Shaping a minibinder for a UspA-like protein

How can a small protein grip a surface that mixes charged side chains, greasy patches and the backbone of a β-strand? It has to satisfy hydrogen bonds, cover hydrocarbon and accommodate charge all at once. Here that surface belongs to a universal stress protein UspA-like protein from Blastocatellia, and the binder has 70 residues.

Target sequence: MRILIAVDGSESSDAAVAELAQRPLPEGSEIEVVSAYESPYAMLAEPWLAVEVDYEMIEKAERERARRIVEEAATKLHNGPESHKHKVTTKVLKGVPKRAILDEAEAFKADLIILGSHGRGRLERFLLGSVSQAVATHAPCSVEIVRKPEYKTAQR

Starting binder: MTVWVEAKLDEKGEPEVDVFVNEDGVVRKVEDVDVDVRVYRSDGVTWVFVRVDNDDFEREVLFAFKNPKQ

The two are predicted to dock like this:
Amino acid sequence: MRILIAVDGSESSDAAVAELAQRPLPEGSEIEVVSAYESPYAMLAEPWLAVEVDYEMIEKAERERARRIVEEAATKLHNGPESHKHKVTTKVLKGVPKRAILDEAEAFKADLIILGSHGRGRLERFLLGSVSQAVATHAPCSVEIVRKPEYKTAQR
Amino acid sequence: MTVWVEAKLDEKGEPEVDVFVNEDGVVRKVEDVDVDVRVYRSDGVTWVFVRVDNDDFEREVLFAFKNPKQ
Repeated sequence: MRILIAVDGSESSDAAVAELAQRPLPEGSEIEVVSAYESPYAMLAEPWLAVEVDYEMIEKAERERARRIVEEAATKLHNGPESHKHKVTTKVLKGVPKRAILDEAEAFKADLIILGSHGRGRLERFLLGSVSQAVATHAPCSVEIVRKPEYKTAQR
Repeated sequence: MTVWVEAKLDEKGEPEVDVFVNEDGVVRKVEDVDVDVRVYRSDGVTWVFVRVDNDDFEREVLFAFKNPKQ
């Protein structure tokens, strides 16, 4: 089974990773952990502000953040009880997240994409963030969208 | 404790849903759980919403399945 999991350091993506680390998968499964970052130029609404900003430094920082996110997620997957049954790889994607994730799913030949929810509110109402909505609608495979679970009153 | 949901579509396109927990390295299927499952179908995508809400946890997962007969 070939699983693409997209992470961004949010609580929901962290929950998706923690869940996957505990999940029994078919032997020989592959997990690719990805995180996308955008060029800072593409994020500007005011181009004249670009003159006062070191965009090379900002882009490097964004790339390094994405690298740390995927490496931390991969570590959790490697330390999971099922880690001996599957292979974990990481990849940092540059570009608009929804396109980058969809393109990588095709290149990786993913059977499943896992995302954390970035939308407000309950999943029941399909209040998904733009990335989750686009990926779930256009993916070449099945998609799971995970919200951080709530564990009730643990201690008394 | 970590909880997750697994879902698939049967040959009739109906959801089959299981809930699992891992407690201290022991994976077990949760029995006797109230599971709210809702299905929406649109343009070759079957959306399956699953909610589990019991005394111990609340869990929501949204699945998007492509039509397996494409």

Every structure and effect below comes from comparing computed models, not from measurement. Each round mutates the best binder so far, called the parent sequence.

Round 1. Is predicted binding lost with T2I/D53E?

Result: No, it is gained, and this variant becomes the parent sequence. In the binder's first strand, Ile2 keeps threonine's contacts with the target's helical Glu19 and Gln22 and adds Ala18. In the fifth strand, Glu53 preserves the salt bridge to target Lys152. The extra hydrocarbon against the helix plausibly helps, though neither mutation is tested alone.

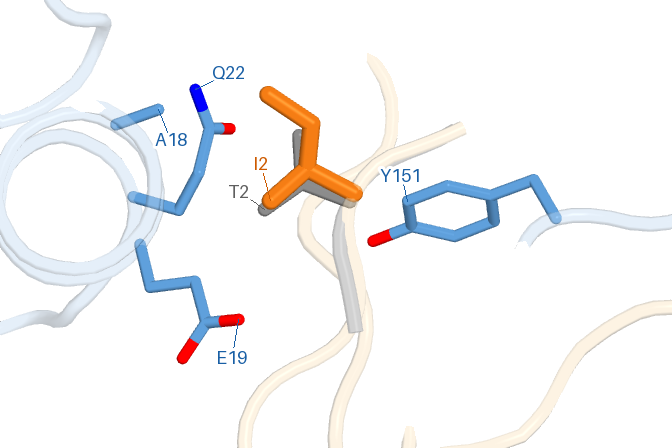
T2I beside target Ala18, Glu19, Gln22 and Tyr151, with the old side chain gray, the new one orange and target residues blue. In every panel, a dashed line is a polar contact in that particular model; some don't hold up in repeat predictions, and the text doesn't count them.

Round 2. Does W4F/W47I compromise modelled binding relative to the parent sequence?

Result: Yes, it does. Binder Trp4 spans target Glu19, Gln22, Arg23 and Pro24, whereas the smaller phenylalanine misses Glu19. In the fifth strand, Ile47 gives up tryptophan's contact with target Ala136 and only grazes Phe126. Either loss of coverage could be responsible.

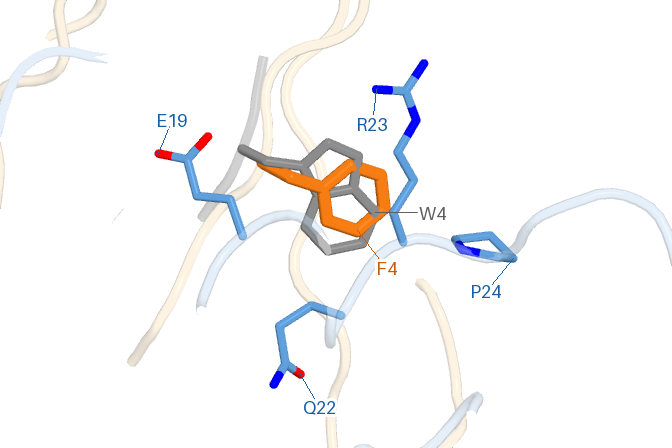
W4F with target Glu19, Gln22, Arg23 and Pro24.

Round 3. Could W4F/R59Y/E60T give the target a stronger partner than the parent sequence?

Result: No, a far weaker one is predicted, with no reliable bound arrangement. In the parent's sixth strand, Arg59 forms a salt bridge with target Glu19, and Glu60 with target Arg147. Tyrosine and threonine cannot supply those charges. W4F still allowed a defined complex in round 2, so suspicion falls on the other mutations.

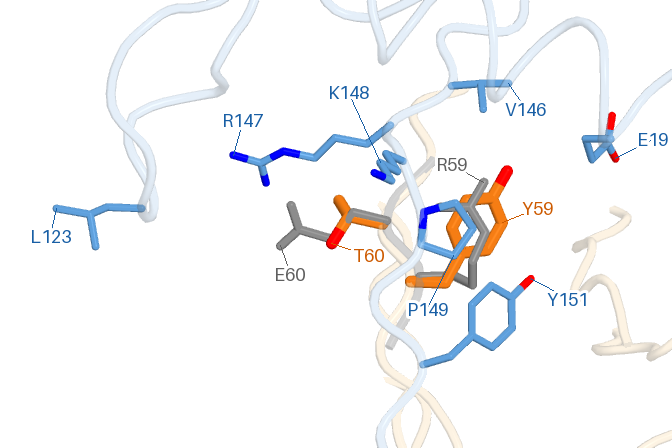
R59Y/E60T with target Glu19, Leu123, Arg147 and Pro149.

Round 4. How would you describe the impact of W47F/R59K on predicted binding?

Result: Positive, most likely, and both mutations are carried forward. Binder Phe47 still meets target Ala136 and now reaches Leu127, as does its neighbour Phe49. Binder Lys59 retains the salt bridge to target Glu19 and the hydrogen bond to the Arg147 backbone. A better-fitting ring with the charge conserved is a reasonable reading.

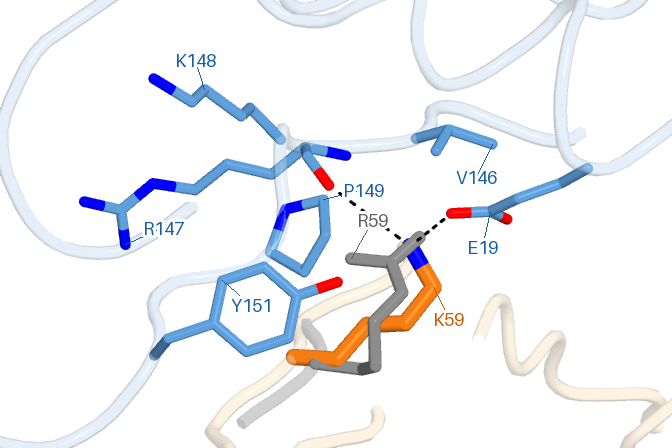
R59K near target Glu19, Arg147 and Pro149.

Round 5. Is the E6R/E60L variant expected to bind more tightly than the parent sequence?

Result: No, modelled binding is weaker. Binder Leu60 keeps the backbone pairing with target Arg147 but loses the salt bridge and the contacts with Arg122 and Leu123. In the first strand, Glu6 only brushes target Arg23, and arginine there finds no lasting partner. Removing acids near target arginines probably costs attraction.

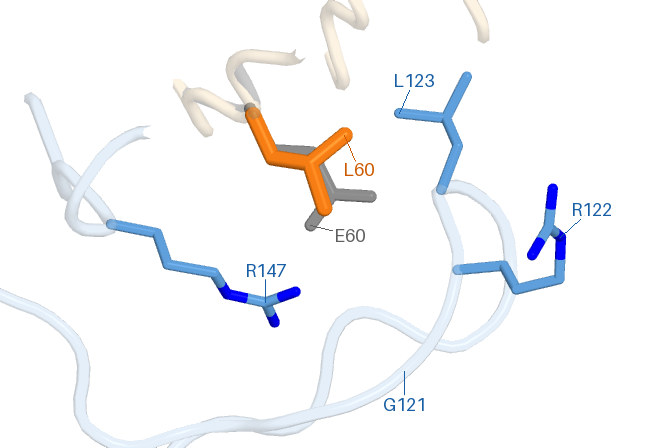
E60L with target Gly121, Arg122, Leu123 and Arg147.

Round 6. Does the model lose binding with D56Y/K59M?

Result: Yes, predicted binding declines sharply. In a binder loop, Tyr56 keeps aspartate's backbone hydrogen bond to target Lys152. Binder Met59 rests against target Pro149 but forfeits the links to Glu19 and the Arg147 backbone. Methionine has roughly lysine's reach without its charge, making that the likelier cause.

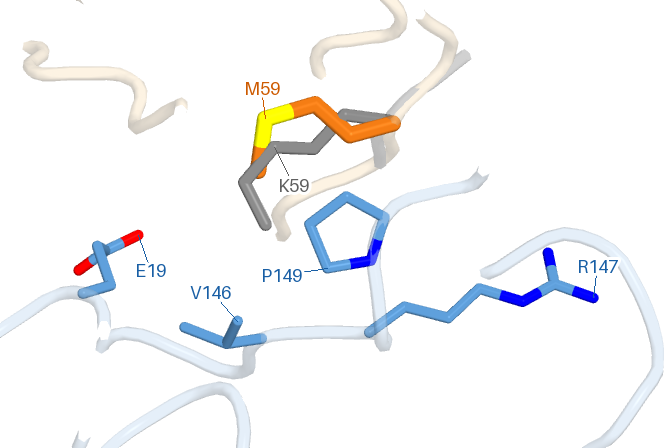
K59M among target Glu19, Val146, Arg147 and Pro149.

Round 7. Relative to the parent sequence, does F47V/L62I compromise predicted binding?

Result: No, it roughly matches it, and the parent sequence stays. Binder Val47 loses the ring's contacts with target Leu127 and Ala136. In the sixth strand, Ile62 still pairs with target Ile145 and trades Leu127 for Leu123 and Leu128. That hydrophobic contact may offset the loss, or the ring at 47 may be dispensable.

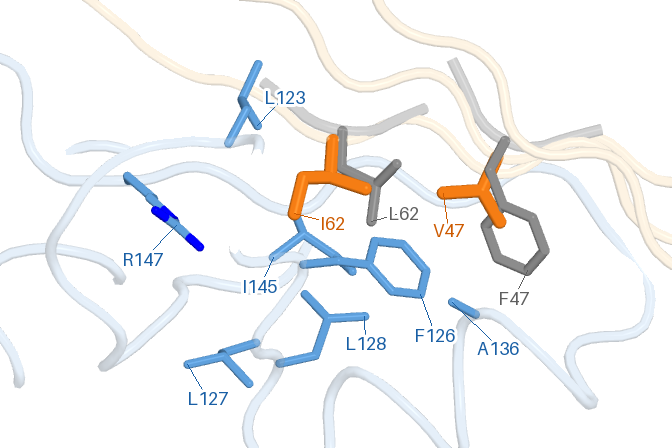
F47V/L62I with target Leu123, Leu127, Leu128, Ala136 and Ile145.

Round 8. Would R38N/K59V offer the target a stronger partner?

Result: No, a weaker one in the model. In the binder's fourth strand, Asn38 cannot maintain arginine's salt bridge to target Glu124. Binder Val59, like methionine, touches target Pro149 but abandons Glu19. Either lost charge could matter, though the pattern at 59 is becoming consistent.

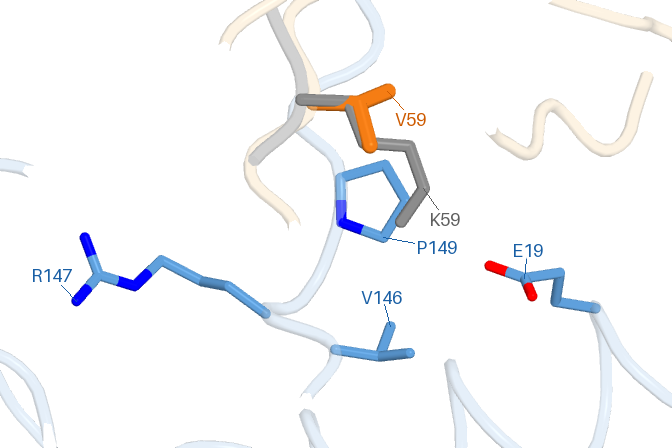
K59V beside target Glu19, Arg147 and Pro149.

Round 9. What impact is D56Y/F57L expected to have on binding?

Result: Negligible, most likely, so neither mutation is kept. Binder Tyr56 again holds the backbone of target Lys152, and Leu57 replaces phenylalanine against target Tyr151. A backbone bond can survive a change of side chain. Since D56Y is tolerated here, K59M probably accounts for round 6.

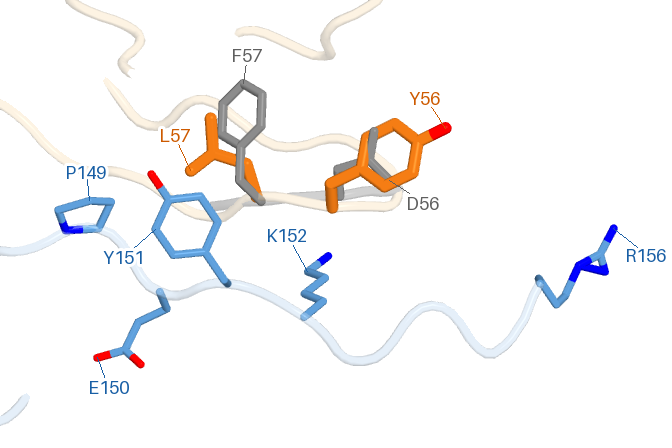
D56Y/F57L along target Pro149, Glu150, Tyr151 and Lys152.

Round 10. Does the F49P/D55I/F63M variant bind more tightly in the model?

Result: No, predicted binding is far weaker, and no dependable complex emerges. In the parent sequence, Phe49 covers target Leu123, Glu124 and Leu127, Phe63 lies against Glu144, and loop residue Asp55 skims Lys152. Proline lacks the backbone NH that a strand uses for pairing, so F49P may disrupt the binder's sheet, although it is not isolated.

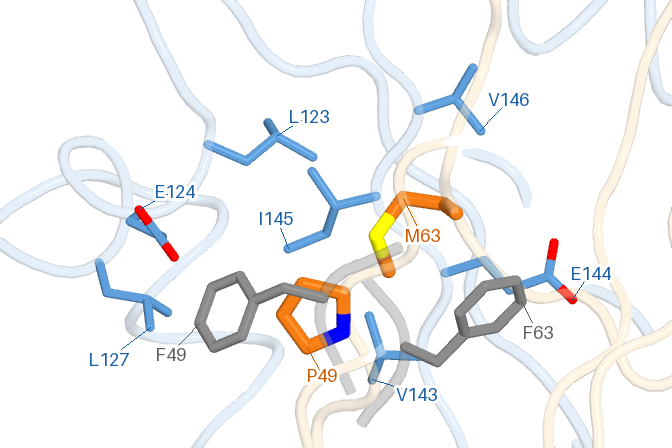
F49P/F63M laid onto the parent's pose, with target Leu123, Glu124, Leu127 and Glu144.

Round 11. Is binding predicted to be lost with V61L/A64V?

Result: Yes, it declines. Both sit in the binder's sixth strand. Leu61, like valine, hardly meets the target, while Val64 keeps Ala136 and adds side-chain contact with target Val143. However, binder Phe47 and Phe49 lose target Leu127. The added bulk may shift the fit.

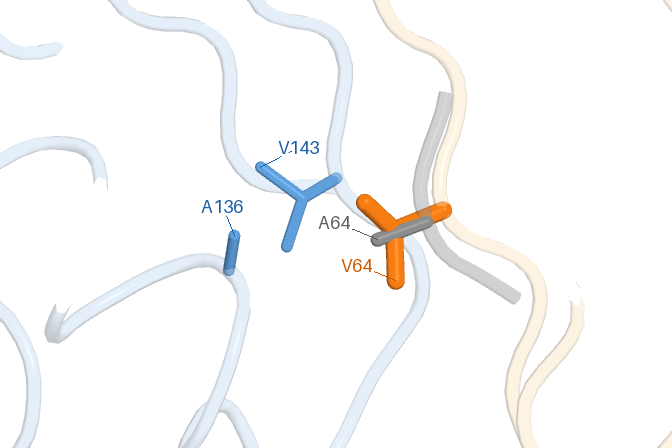
A64V next to target Ala136 and Val143.

Round 12. Does V35I/Y40E compromise computed binding?

Result: No, it is an improvement, and this becomes the parent sequence. Neither fourth-strand position has a steady target contact beforehand. Ile35 still has none, and Glu40 lies near the like-charged target Glu124. Binder Phe47 and Phe49 switch from target Leu127 to Arg125, and Leu62 regains Leu128. The mutated residues' own contacts do not explain the gain, which may be indirect.

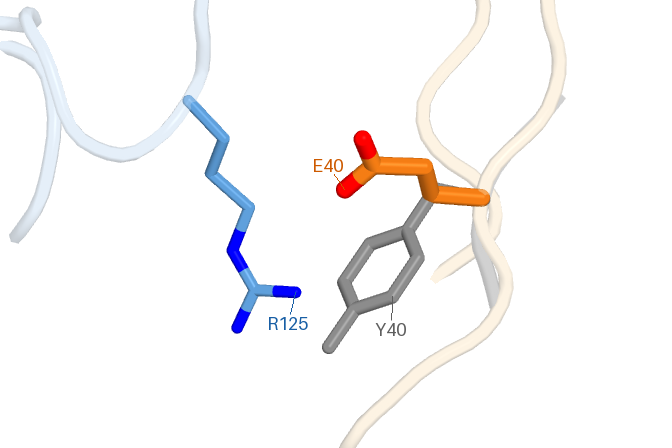
Y40E with target Arg125.

Round 13. Might L62V/A64R give the target a stronger partner than the parent sequence?

Result: No, a weaker one is expected. Binder Arg64 adds hydrogen bonds to the backbone of target Ala136, Ala139 and Cys141. The shorter Val62 touches target Leu123 but loses side-chain contact with Leu128 and Ile145, and both binder phenylalanines at 47 and 49 leave Arg125. The new hydrogen bonds apparently cannot repay the lost packing.

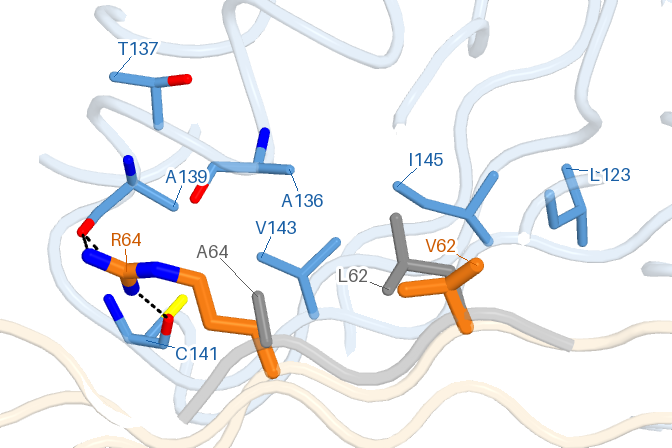
L62V/A64R with target Leu123, Ala136, Ala139, Cys141 and Ile145.

Round 14. How does R51N/E60A/L62E affect predicted binding?

Result: Very negatively, with no convincing placement on the target. Asn51 removes a fifth-strand positive charge near target Arg122, which might seem helpful. But Ala60 discards salt bridges to target Arg122 and Arg147, and Glu62 puts a charge where leucine meets Leu128 and Ile145. Either could plausibly undo the interface.

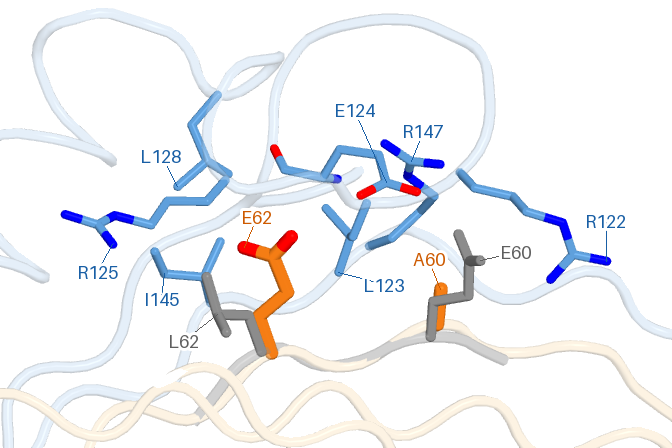
E60A/L62E laid onto the parent's pose, with target Arg122, Leu128, Ile145 and Arg147.

Round 15. Is the W4Y/E40D/F47Q variant predicted to hold the target more tightly?

Result: No, modelled binding is weaker. Binder Asp40 gains a salt bridge to target Arg125, but Tyr4 retains only Arg23 from tryptophan's broad footprint, and Gln47 merely skims Arg125 and Ala136. Reduced coverage seems to outweigh the new ion pair.

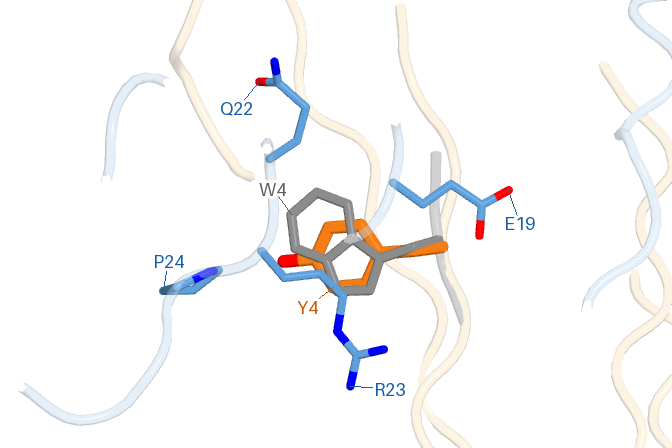
W4Y beside target Glu19, Gln22, Arg23 and Pro24.

Round 16. Is modelled binding lost with F49Q/D55K?

Result: No, it is about preserved, and the parent sequence stays. Binder Gln49 gives up target Glu124 and Arg125 but still touches Leu123 and hydrogen-bonds to its backbone. Lys55 remains marginal. Binder Asp36 gains a salt bridge to target Arg122 as Arg38 loses its own to Glu124. These exchanges appear to balance.

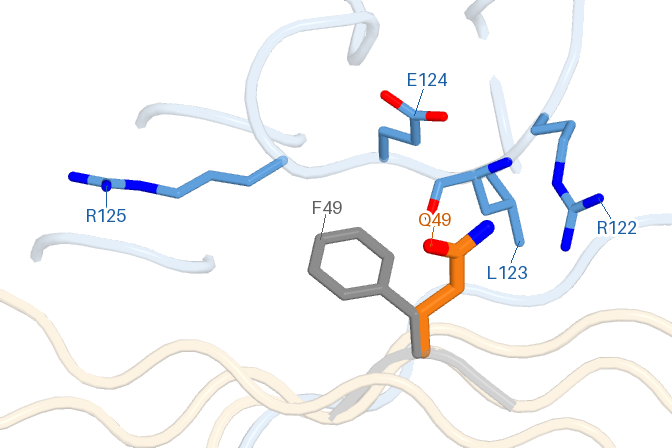
F49Q with target Arg122, Leu123, Glu124 and Arg125.

Round 17. Does K12N/N22A/E23V compromise predicted binding relative to the parent sequence?

Result: No, it improves it, and all three are kept. In the binder's second strand, Ala22 touches target Gln22 as asparagine did. Neighbouring position 23 and loop position 12 have no regular target contact before or after. Binder Val3 gains target Pro149 while Trp4 loses Pro24. The contacts give no clear reason for the gain.

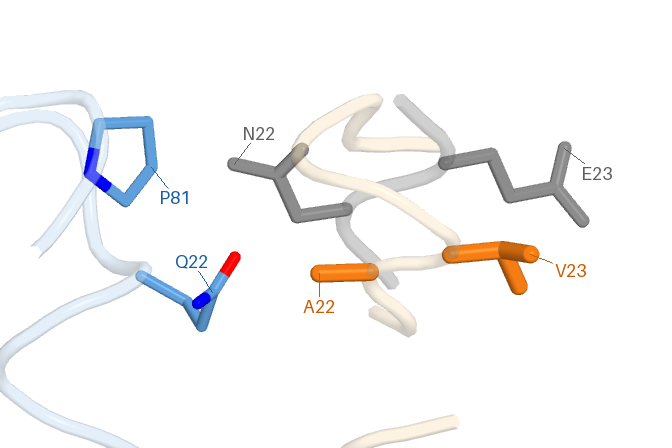
N22A/E23V near target Gln22 and Pro81.

The round 17 variant is the best overall, with a confidently modelled interface and far better predicted binding than the start. It carries T2I/K12N/N22A/E23V/V35I/Y40E/W47F/D53E/R59K.

Final binder: MIVWVEAKLDENGEPEVDVFVAVDGVVRKVEDVDIDVRVERSDGVTFVFVRVENDDFEKEVLFAFKNPKQ

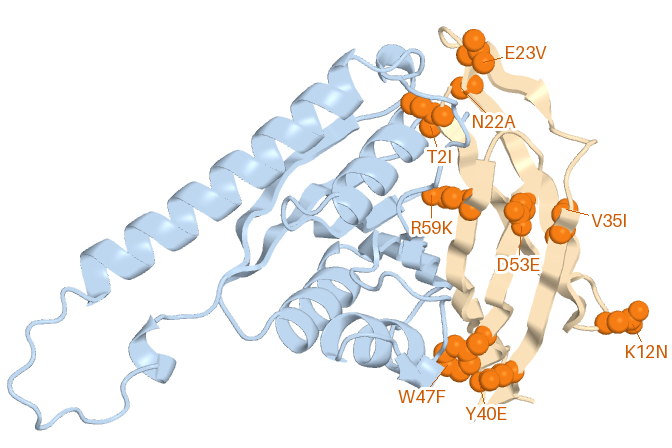
The final complex, with the target pale blue, the binder pale orange and side chains that differ from the start as orange spheres.

What does this target want from a binder? The predictions favor a sixth strand that pairs through its backbone with target Val143, Ile145, Arg147 and Glu150. Along it, they favor lysine or arginine at 59 for target Glu19, glutamate at 60 for target Arg147, leucine or isoleucine at 62 for the hydrophobic patch, and a small alanine at 64. Against the target's helix around Glu19, they favor isoleucine at 2 and a broad tryptophan at 4. Phenylalanines at binder 47 and 49 suit the target's Leu123 to Arg125 stretch and Ala136, though valine and glutamine, respectively, are tolerated in combination with other changes. Binder positions 55 to 57 look forgiving.

The predictions argue against removing the charge at 59 or 60, shrinking the ring at 4, shortening or charging 62, enlarging 64 and placing proline within a strand. Because mutations arrive together, each preference is an inference, best supported where several rounds agree, as at 59 and 60.